# Design review of a nanobody against an eL8/eL30/eS12/Gadd45 domain protein

Target, a eukaryotic ribosomal protein eL8/eL30/eS12/Gadd45 domain-containing protein, or possibly one domain of it: MVSARKPKKVHESINNRLALVMKSGKYTLGYQTVLKSLRGGKAKLVIISNNCPPLRKSEIEYYAMLSKTGVHHYSGNNVDLGTACGKYFRVCCLSITDPGDSDIIRSMPSE

Starting binder, a 126-residue nanobody: QVQLVESGGGLVQAGGSLRLSCAASGRTFSVHTYGWYRQAPGKQRELVAAITSDGGTIYGDFVKGRFTISRGNAKNTVYLQMNSLSVEDTAVYYCAAGPQYTNLLLLRFEEAYHYWGQGTQVTVSS

Backbone model:
């Protein structure tokens, strides 16, 4: 097994922080529930995959703007984001409503 | 949490040029977008120019190529180069800052900006 890949600080940092949200926090996955969390004022941070359809991405950004919610544009695609969430399915976008033990909201780099 | 300080305003004759500067300080790691707005007496505040961290720009329709927004080397400074000034450009100019957006049309909304400076007066005499 070849495993000599050097970890990238930015990817390691966000993926680890996201995993902790999945373990200790509250979140929603998927476009419709992300919009619902933004409209309801529950979202603390939204994360969008790099291959989220443009119309959906624009709509999420619009509602995040109105609710003063931060948006992070994840460098990976919906397969990568799903894996970072510990899921066996694609995640196009997600909303964090309670970061739990994670410092993801306070320490999110610009990436 | 983020403070924005404008400078470079003043009195200039019509046809002249000014360069406005805005310095951001504080918790600037979440700031990816800068905008310049202006407000003349009795008028609504309007977008002059905005720039994102990836270099995307948008301008108000009245600018017509006369003004250029740019970022400084330190990334926490933005400039507005204003050329061919006319009396109609007299206003208070405000620096604004906010998070990253990929849809540049959103930069036209004041809601896109979370932090605002105190403003700098620009007065163009005939």
């Amino acid at each position: 097994m070849v495993s000599a890949r050097k970890p990238k600080k930015v990817h390691e940092s966000i993926n680890n922080r996201l995993a902790l949200v999945m373990k200790s926090g509250k979140y929603t996955l998927g476009y419709q529930t992300v919009l619902k969390s933004l409209r309801g004022g529950k979202a603390k941070l939204v994360i969008i995959s790099n291959n989220c359809p443009p119309l959906r991405k624009s709509e999420i950004e619009y509602y995040a703007m109105l609710s003063k919610t931060g948006v992070h544009h994840y460098s990976g695609n919906n397969v990568d984001l799903g894996t970072a969430c510990g899921k066996y399915f694609r995640v196009c976008c997600l909303s964090i409503t309670d970061p739990g033990d994670s410092d993801i909201i306070r320490s999110m780099p610009s990436e | 949490q983020v403070q924005l300080v404008e400078s470079g305003g003043g009195l200039v004759q019509a046809g002249g040029s000014l360069r406005l500067s805005c310095a951001a300080s504080g918790r600037t790691f979440s700031v990816h977008t800068y905008g310049w707005y202006r407000q003349a007496p009795g008028k609504q505040r309007e977008l002059v120019a905005a720039i994102t961290s990836d270099g995307g720009t948008i301008y108000g329709d009245f600018v017509k190529g006369r003004f250029t927004i740019s970022r400084g080397n330190a990334k926490n400074t933005v400039y507005l180069q204003m050329n061919s000034l006319s009396v109609e450009d007299t206003a208070v100019y405000y620096c604004a800052a906010g998070p990253q957006y990929t849809n540049l049309l959103l930069l036209r909304f004041e809601e896109a900006y979370h932090y605002w400076g105190q403003g700098t007066q620009v007065t163009v005499s005939s």

The site comprised a helical face of the target (Glu61, Tyr62, Ala64, Met65), the following loop (Lys68, Thr69), a strand (Gly70, Val71, His73) and part of the C-terminal tail. The starting binder engaged it through CDR3, with Thr102 and Asn103 hydrogen-bonding to target Glu61, while binder Tyr101, Leu106, Phe109, Glu111 and Ala112 gathered around target Met65. Residues are numbered sequentially along each chain, without an antibody numbering scheme. All structures and outcomes were computed, and none was confirmed by experiment.

1. Binding after Phe109Ile was predicted to be reduced relative to the starting design. This CDR3 ring had rested against target Met65, and the mutant could not be placed reliably. The smaller, branched isoleucine probably could not replace an aromatic face against methionine.

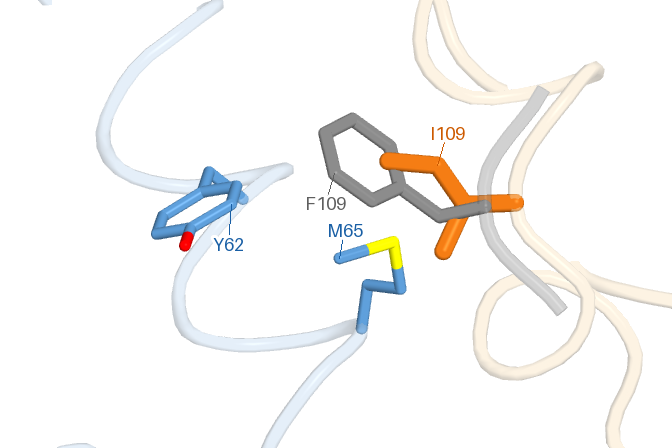
Phe109Ile is shown with target Tyr62 and Met65, with the old side chain in gray, the new one in orange and target residues in blue. The close-ups each come from a single predicted structure, whose polar contacts are dashed; the description keeps to bonds found in a majority of the models.

2. Following Thr52Ser, Tyr101Phe and His114Tyr, predicted binding was greatly enhanced, and this mutant became the running best. Position 52 in CDR2 had no stable contact before or after, and Phe101 kept the tyrosine's packing against target Glu61 and Met65. Where His114 in CDR3 had only grazed target Lys68, Tyr114 lay against Lys68 and Thr69 and hydrogen-bonded to the backbone of Ala64 and Thr69. Binder Gln100 also gained a backbone hydrogen bond to target His73. This mutant alone could not apportion the credit.

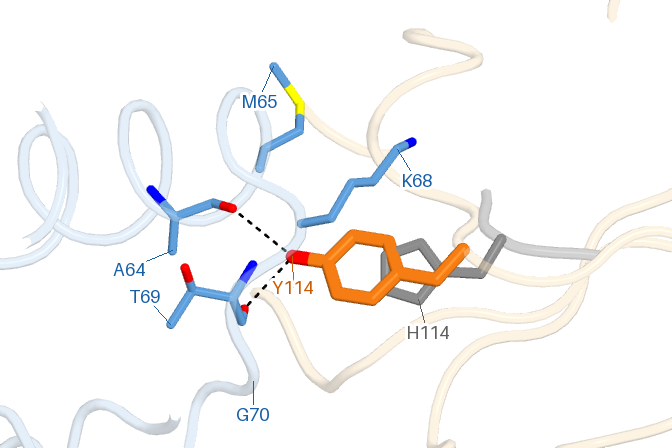
His114Tyr is shown with target Ala64, Lys68 and Thr69.

3. Thr102Arg was predicted to leave the binder holding the target far less tightly than the running best. The threonine had hydrogen-bonded to target Glu61 through both backbone and side chain while touching His73. No dependable pose emerged with arginine, suggesting that a compact hydroxyl group suited this spot better than a long side chain, even one with a complementary charge.

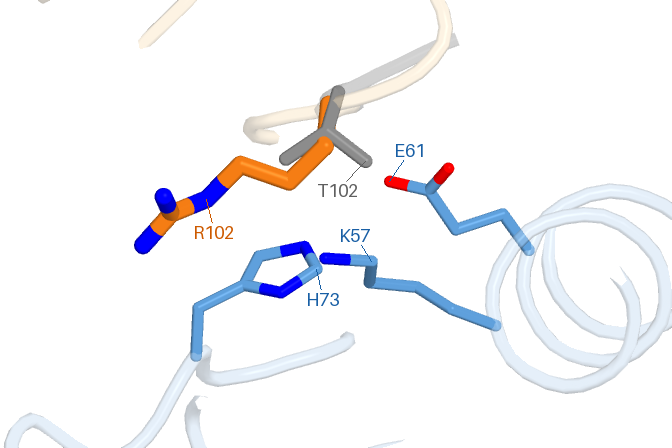
Thr102Arg is shown with target Lys57, Glu61 and His73.

4. With Asn103Tyr, binding was expected to be much poorer. The backbone hydrogen bond to target Glu61 gave way to packing against Pro54, Leu55 and Ser58. The binder shifted, losing the bond from its Gln100 to target His73 and the contacts of its Phe29 and Leu106 with target Met108 and Met65, respectively. The new packing apparently could not repay those losses.

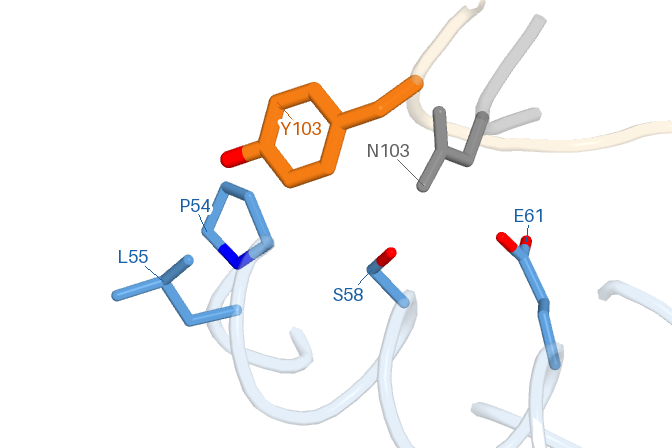
Asn103Tyr is shown with target Pro54, Leu55, Ser58 and Glu61.

5. When it came to Phe101Val, modelled binding got much worse. The ring had lain across target Glu61 and Met65, and without it the binder's placement became uncertain. Valine was probably too short to cover that stretch of helix.

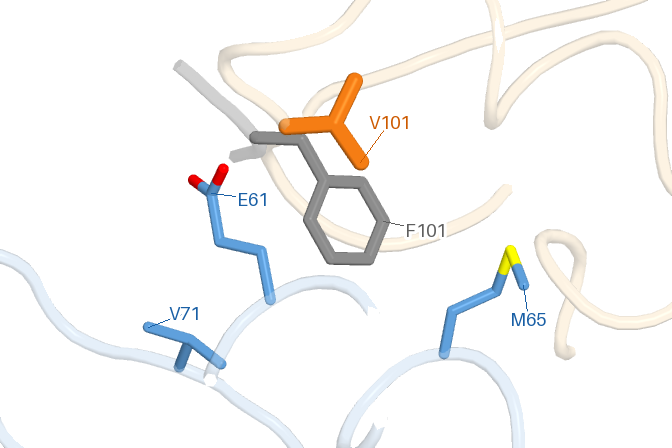
Phe101Val is shown with target Glu61, Met65 and Val71.

6. Binding after Arg27Lys, Gln100Tyr and Tyr114Leu was predicted to be reduced. In CDR1, Arg27 had touched target Arg106 and hydrogen-bonded to its backbone, whereas lysine made no lasting contact. Tyr100 stayed against target His73 but lost the backbone bond, and Leu114 gave up the tyrosine's contacts, merely brushing target Glu111. The binder moved, bringing its Phe109 against target Tyr62 but losing contacts with target Met65, Lys68 and Met108. No single mutation could be blamed.

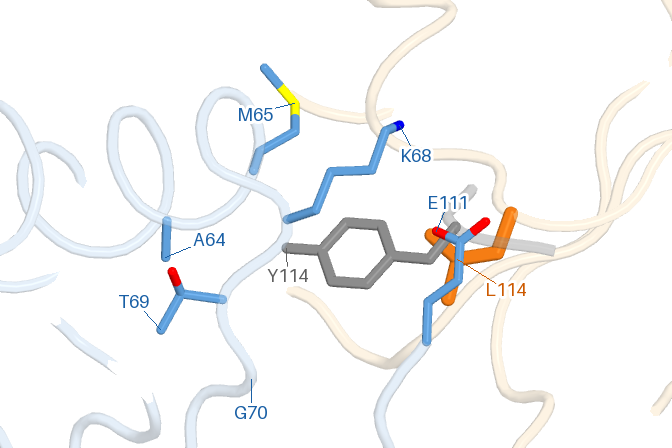
Tyr114Leu is shown with target Ala64, Lys68, Thr69 and Glu111.

7. Following the reversion Phe101Tyr, computed binding was sharply reduced. Both rings packed against target Glu61 and Met65, but binder Gln100 lost its backbone bond to target His73. The added hydroxyl may have disturbed the seating of the loop. This isolated Phe101 as a contributor to the gain in mutant 2.

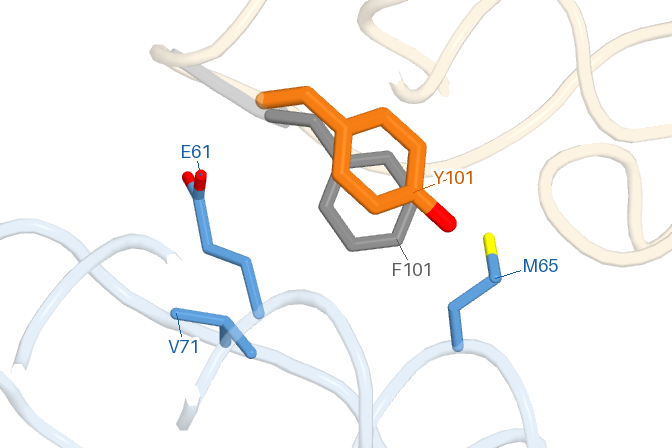
Phe101Tyr is shown with target Glu61, Met65 and Val71.

8. Tyr114Asp was predicted to leave the binder less tightly bound. Aspartate formed a salt bridge with target Lys68, replacing the tyrosine's packing and its bonds to the target backbone. In the shifted pose, binder Glu111 reached target Leu66, but binder Phe29 and Gln100 left target Met108 and His73. The charge pair seemed a poor exchange for the ring and its hydroxyl.

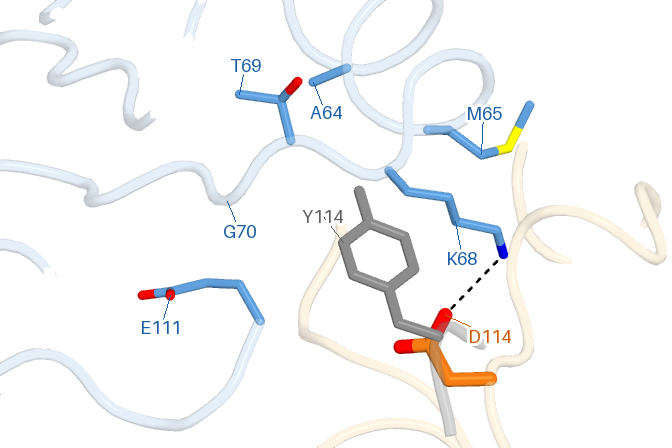
Tyr114Asp is shown with target Ala64, Lys68 and Thr69.

9. With Ala112Val, binding was expected to be far poorer. The alanine had sat against target Met65, and the mutant yielded no trustworthy complex. There was probably too little room for a branched side chain.

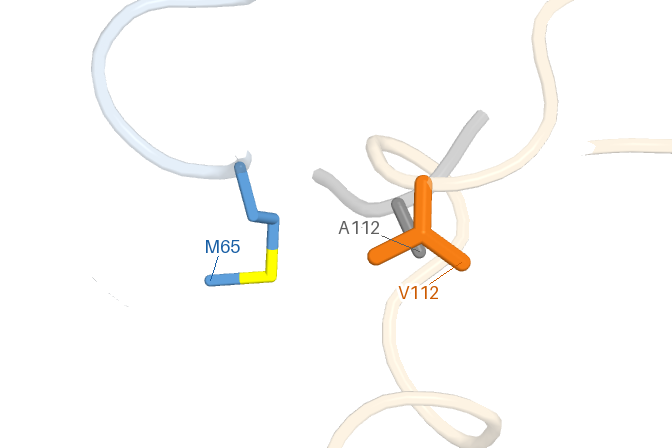
Ala112Val is shown with target Met65.

10. As for Arg27Asp, predicted binding got much worse. The arginine had packed against target Arg106 and bonded to its backbone, and the mutant had no well-defined pose. Aspartate's shorter reach and inability to donate a side-chain hydrogen bond may have outweighed any attraction to the target arginine.

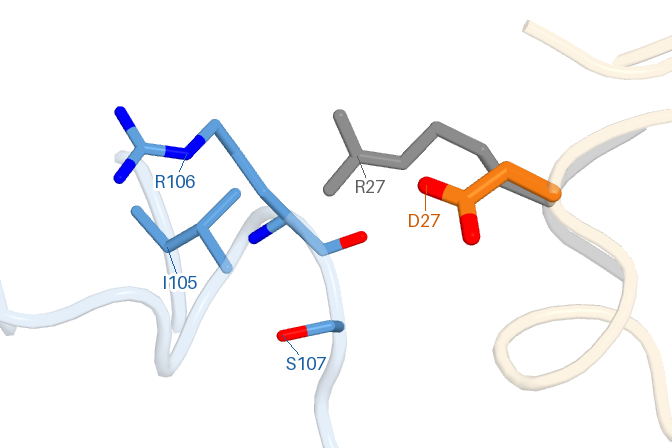
Arg27Asp, overlaid on the earlier design's pose, is shown with target Ile105, Arg106 and Ser107.

11. Binding after Phe101His was predicted to be greatly reduced. The packing against target Glu61 and Met65 could no longer be modelled with confidence. Together with the tyrosine result, this suggested that the position needed a nonpolar ring, and that aromaticity alone was insufficient.

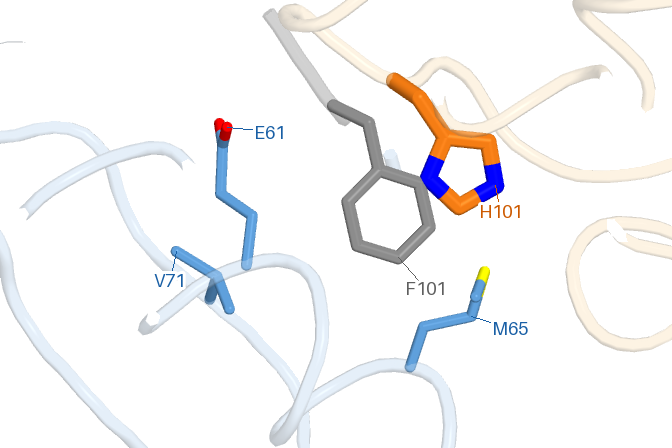
Phe101His is shown with target Glu61, Met65 and Val71.

12. Following Phe101Leu, Glu110Tyr and Ala112Leu, computed binding fell steeply. Of these CDR3 residues, Phe101 and Ala112 had both met target Met65, while Glu110 had only skimmed target Lys68. No reliable arrangement was found. Earlier mutants made positions 101 and 112 plausible causes, but the effects were not separated.

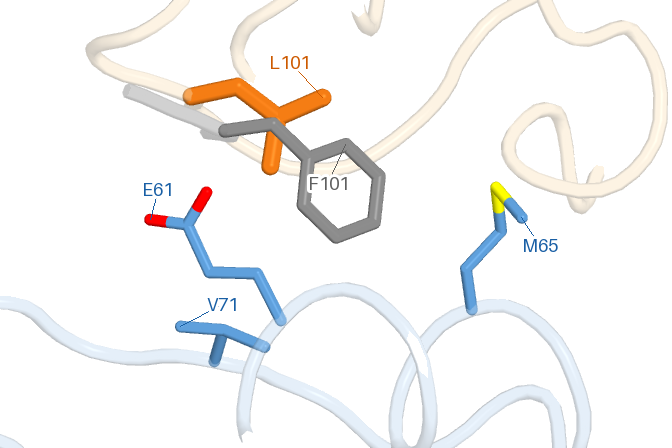
Phe101Leu, overlaid on the earlier design's pose, is shown with target Glu61, Met65 and Val71.

13. Gln100Pro was predicted to leave the binder more tightly bound, and it was carried into the running best. Proline kept the packing and backbone hydrogen bond with target His73 and added contact with Val71. Its nonpolar ring probably suited this strand and may also have stiffened CDR3.

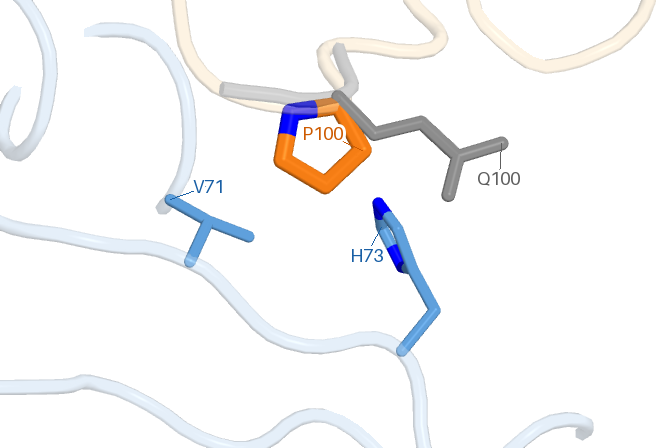
Gln100Pro is shown with target Val71 and His73.

14. With Pro100Ala, Ala112Val and Tyr114His, binding was expected to be much poorer than for the new running best. The replaced residues had engaged the target's strand, helix and loop, and the mutant could not be positioned with any certainty. Ala112Val had already been damaging alone, though the other mutations may have contributed.

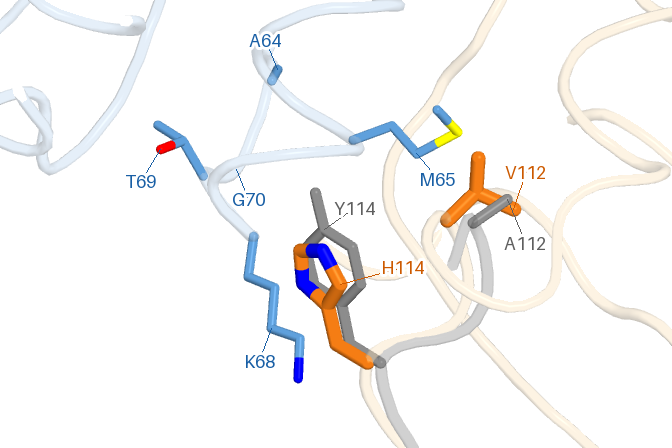
Tyr114His and Ala112Val are shown with target Ala64, Met65, Lys68 and Thr69.

15. When it came to His32Gly, modelled binding got better, and the mutant became the running best. Neither residue at this CDR1 position made a persistent contact with the target, so the contacts did not explain the gain.

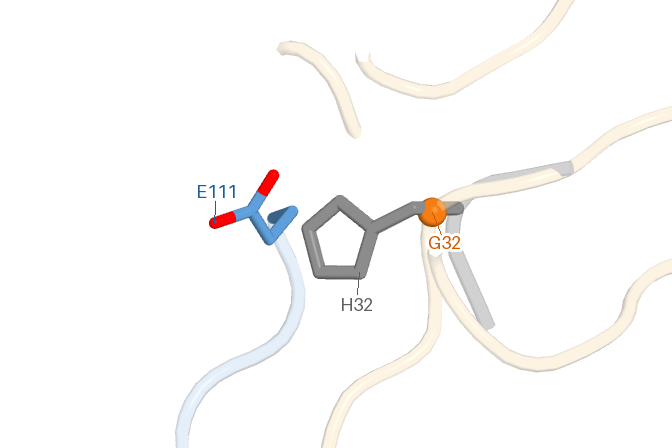
His32Gly is shown with target Glu111.

16. Binding after Tyr113Arg was predicted to be greatly reduced. This CDR3 tyrosine had made only glancing contact with target Lys68, yet the mutant had no credible pose. So small a contact hardly explained the loss. The ring may have supported the loop, or arginine may have been repelled by the lysine.

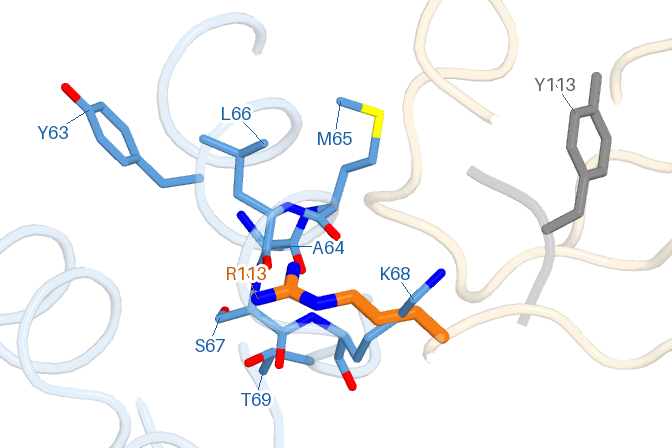
Tyr113Arg, overlaid on the earlier design's pose, is shown with target residues Tyr63 through Thr69.

17. Following Glu111Val in the binder, predicted binding was essentially unaltered, and the running best kept its glutamate. Valine preserved the packing against target Met65 and the backbone bond to Lys68, while binder Tyr113 gained a backbone bond to that lysine. The negative charge therefore appeared dispensable.

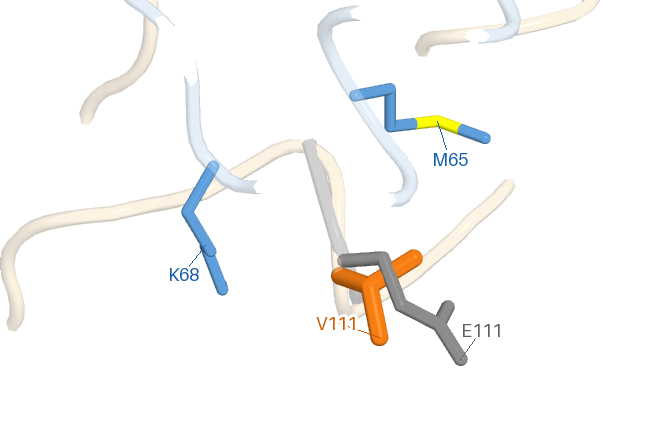
Binder Glu111Val is shown with target Met65 and Lys68.

The best design overall was mutant 15, carrying His32Gly, Thr52Ser, Gln100Pro, Tyr101Phe and His114Tyr. Its interface was modelled with confidence, and its predicted binding was far better than that of the starting design.

Final binder: QVQLVESGGGLVQAGGSLRLSCAASGRTFSVGTYGWYRQAPGKQRELVAAISSDGGTIYGDFVKGRFTISRGNAKNTVYLQMNSLSVEDTAVYYCAAGPPFTNLLLLRFEEAYYYWGQGTQVTVSS

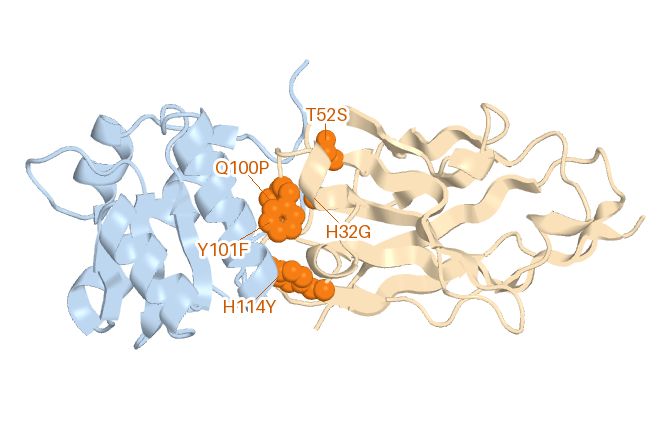
The final complex is shown with the target in pale blue, the binder in pale orange and the side chains that differ from the start as orange spheres.

The predictions favored a CDR3 that surrounded target Met65 with closely fitted nonpolar groups: phenylalanine at binder positions 101 and 109, a small alanine at 112, and Leu106, which was never varied. Around this core, they favored Thr102 and Asn103 bonding to target Glu61, Pro100 against target Val71 and His73, and Tyr114 reaching the backbone of target Ala64 and Thr69. Binder Gly32 and Tyr113 were preferred despite little or no contact, and Arg27 was preferred to aspartate, although it was not among the final contacts. Binder position 111 accepted valine, and Ser52 was never tested alone.

The predictions disfavored a polar ring or a smaller aliphatic residue at binder position 101, isoleucine at 109, extra bulk at 102, 103 or 112, and arginine at 113. They also weighed against trading fitted packing and hydrogen bonds for a charge that merely complemented a nearby target residue.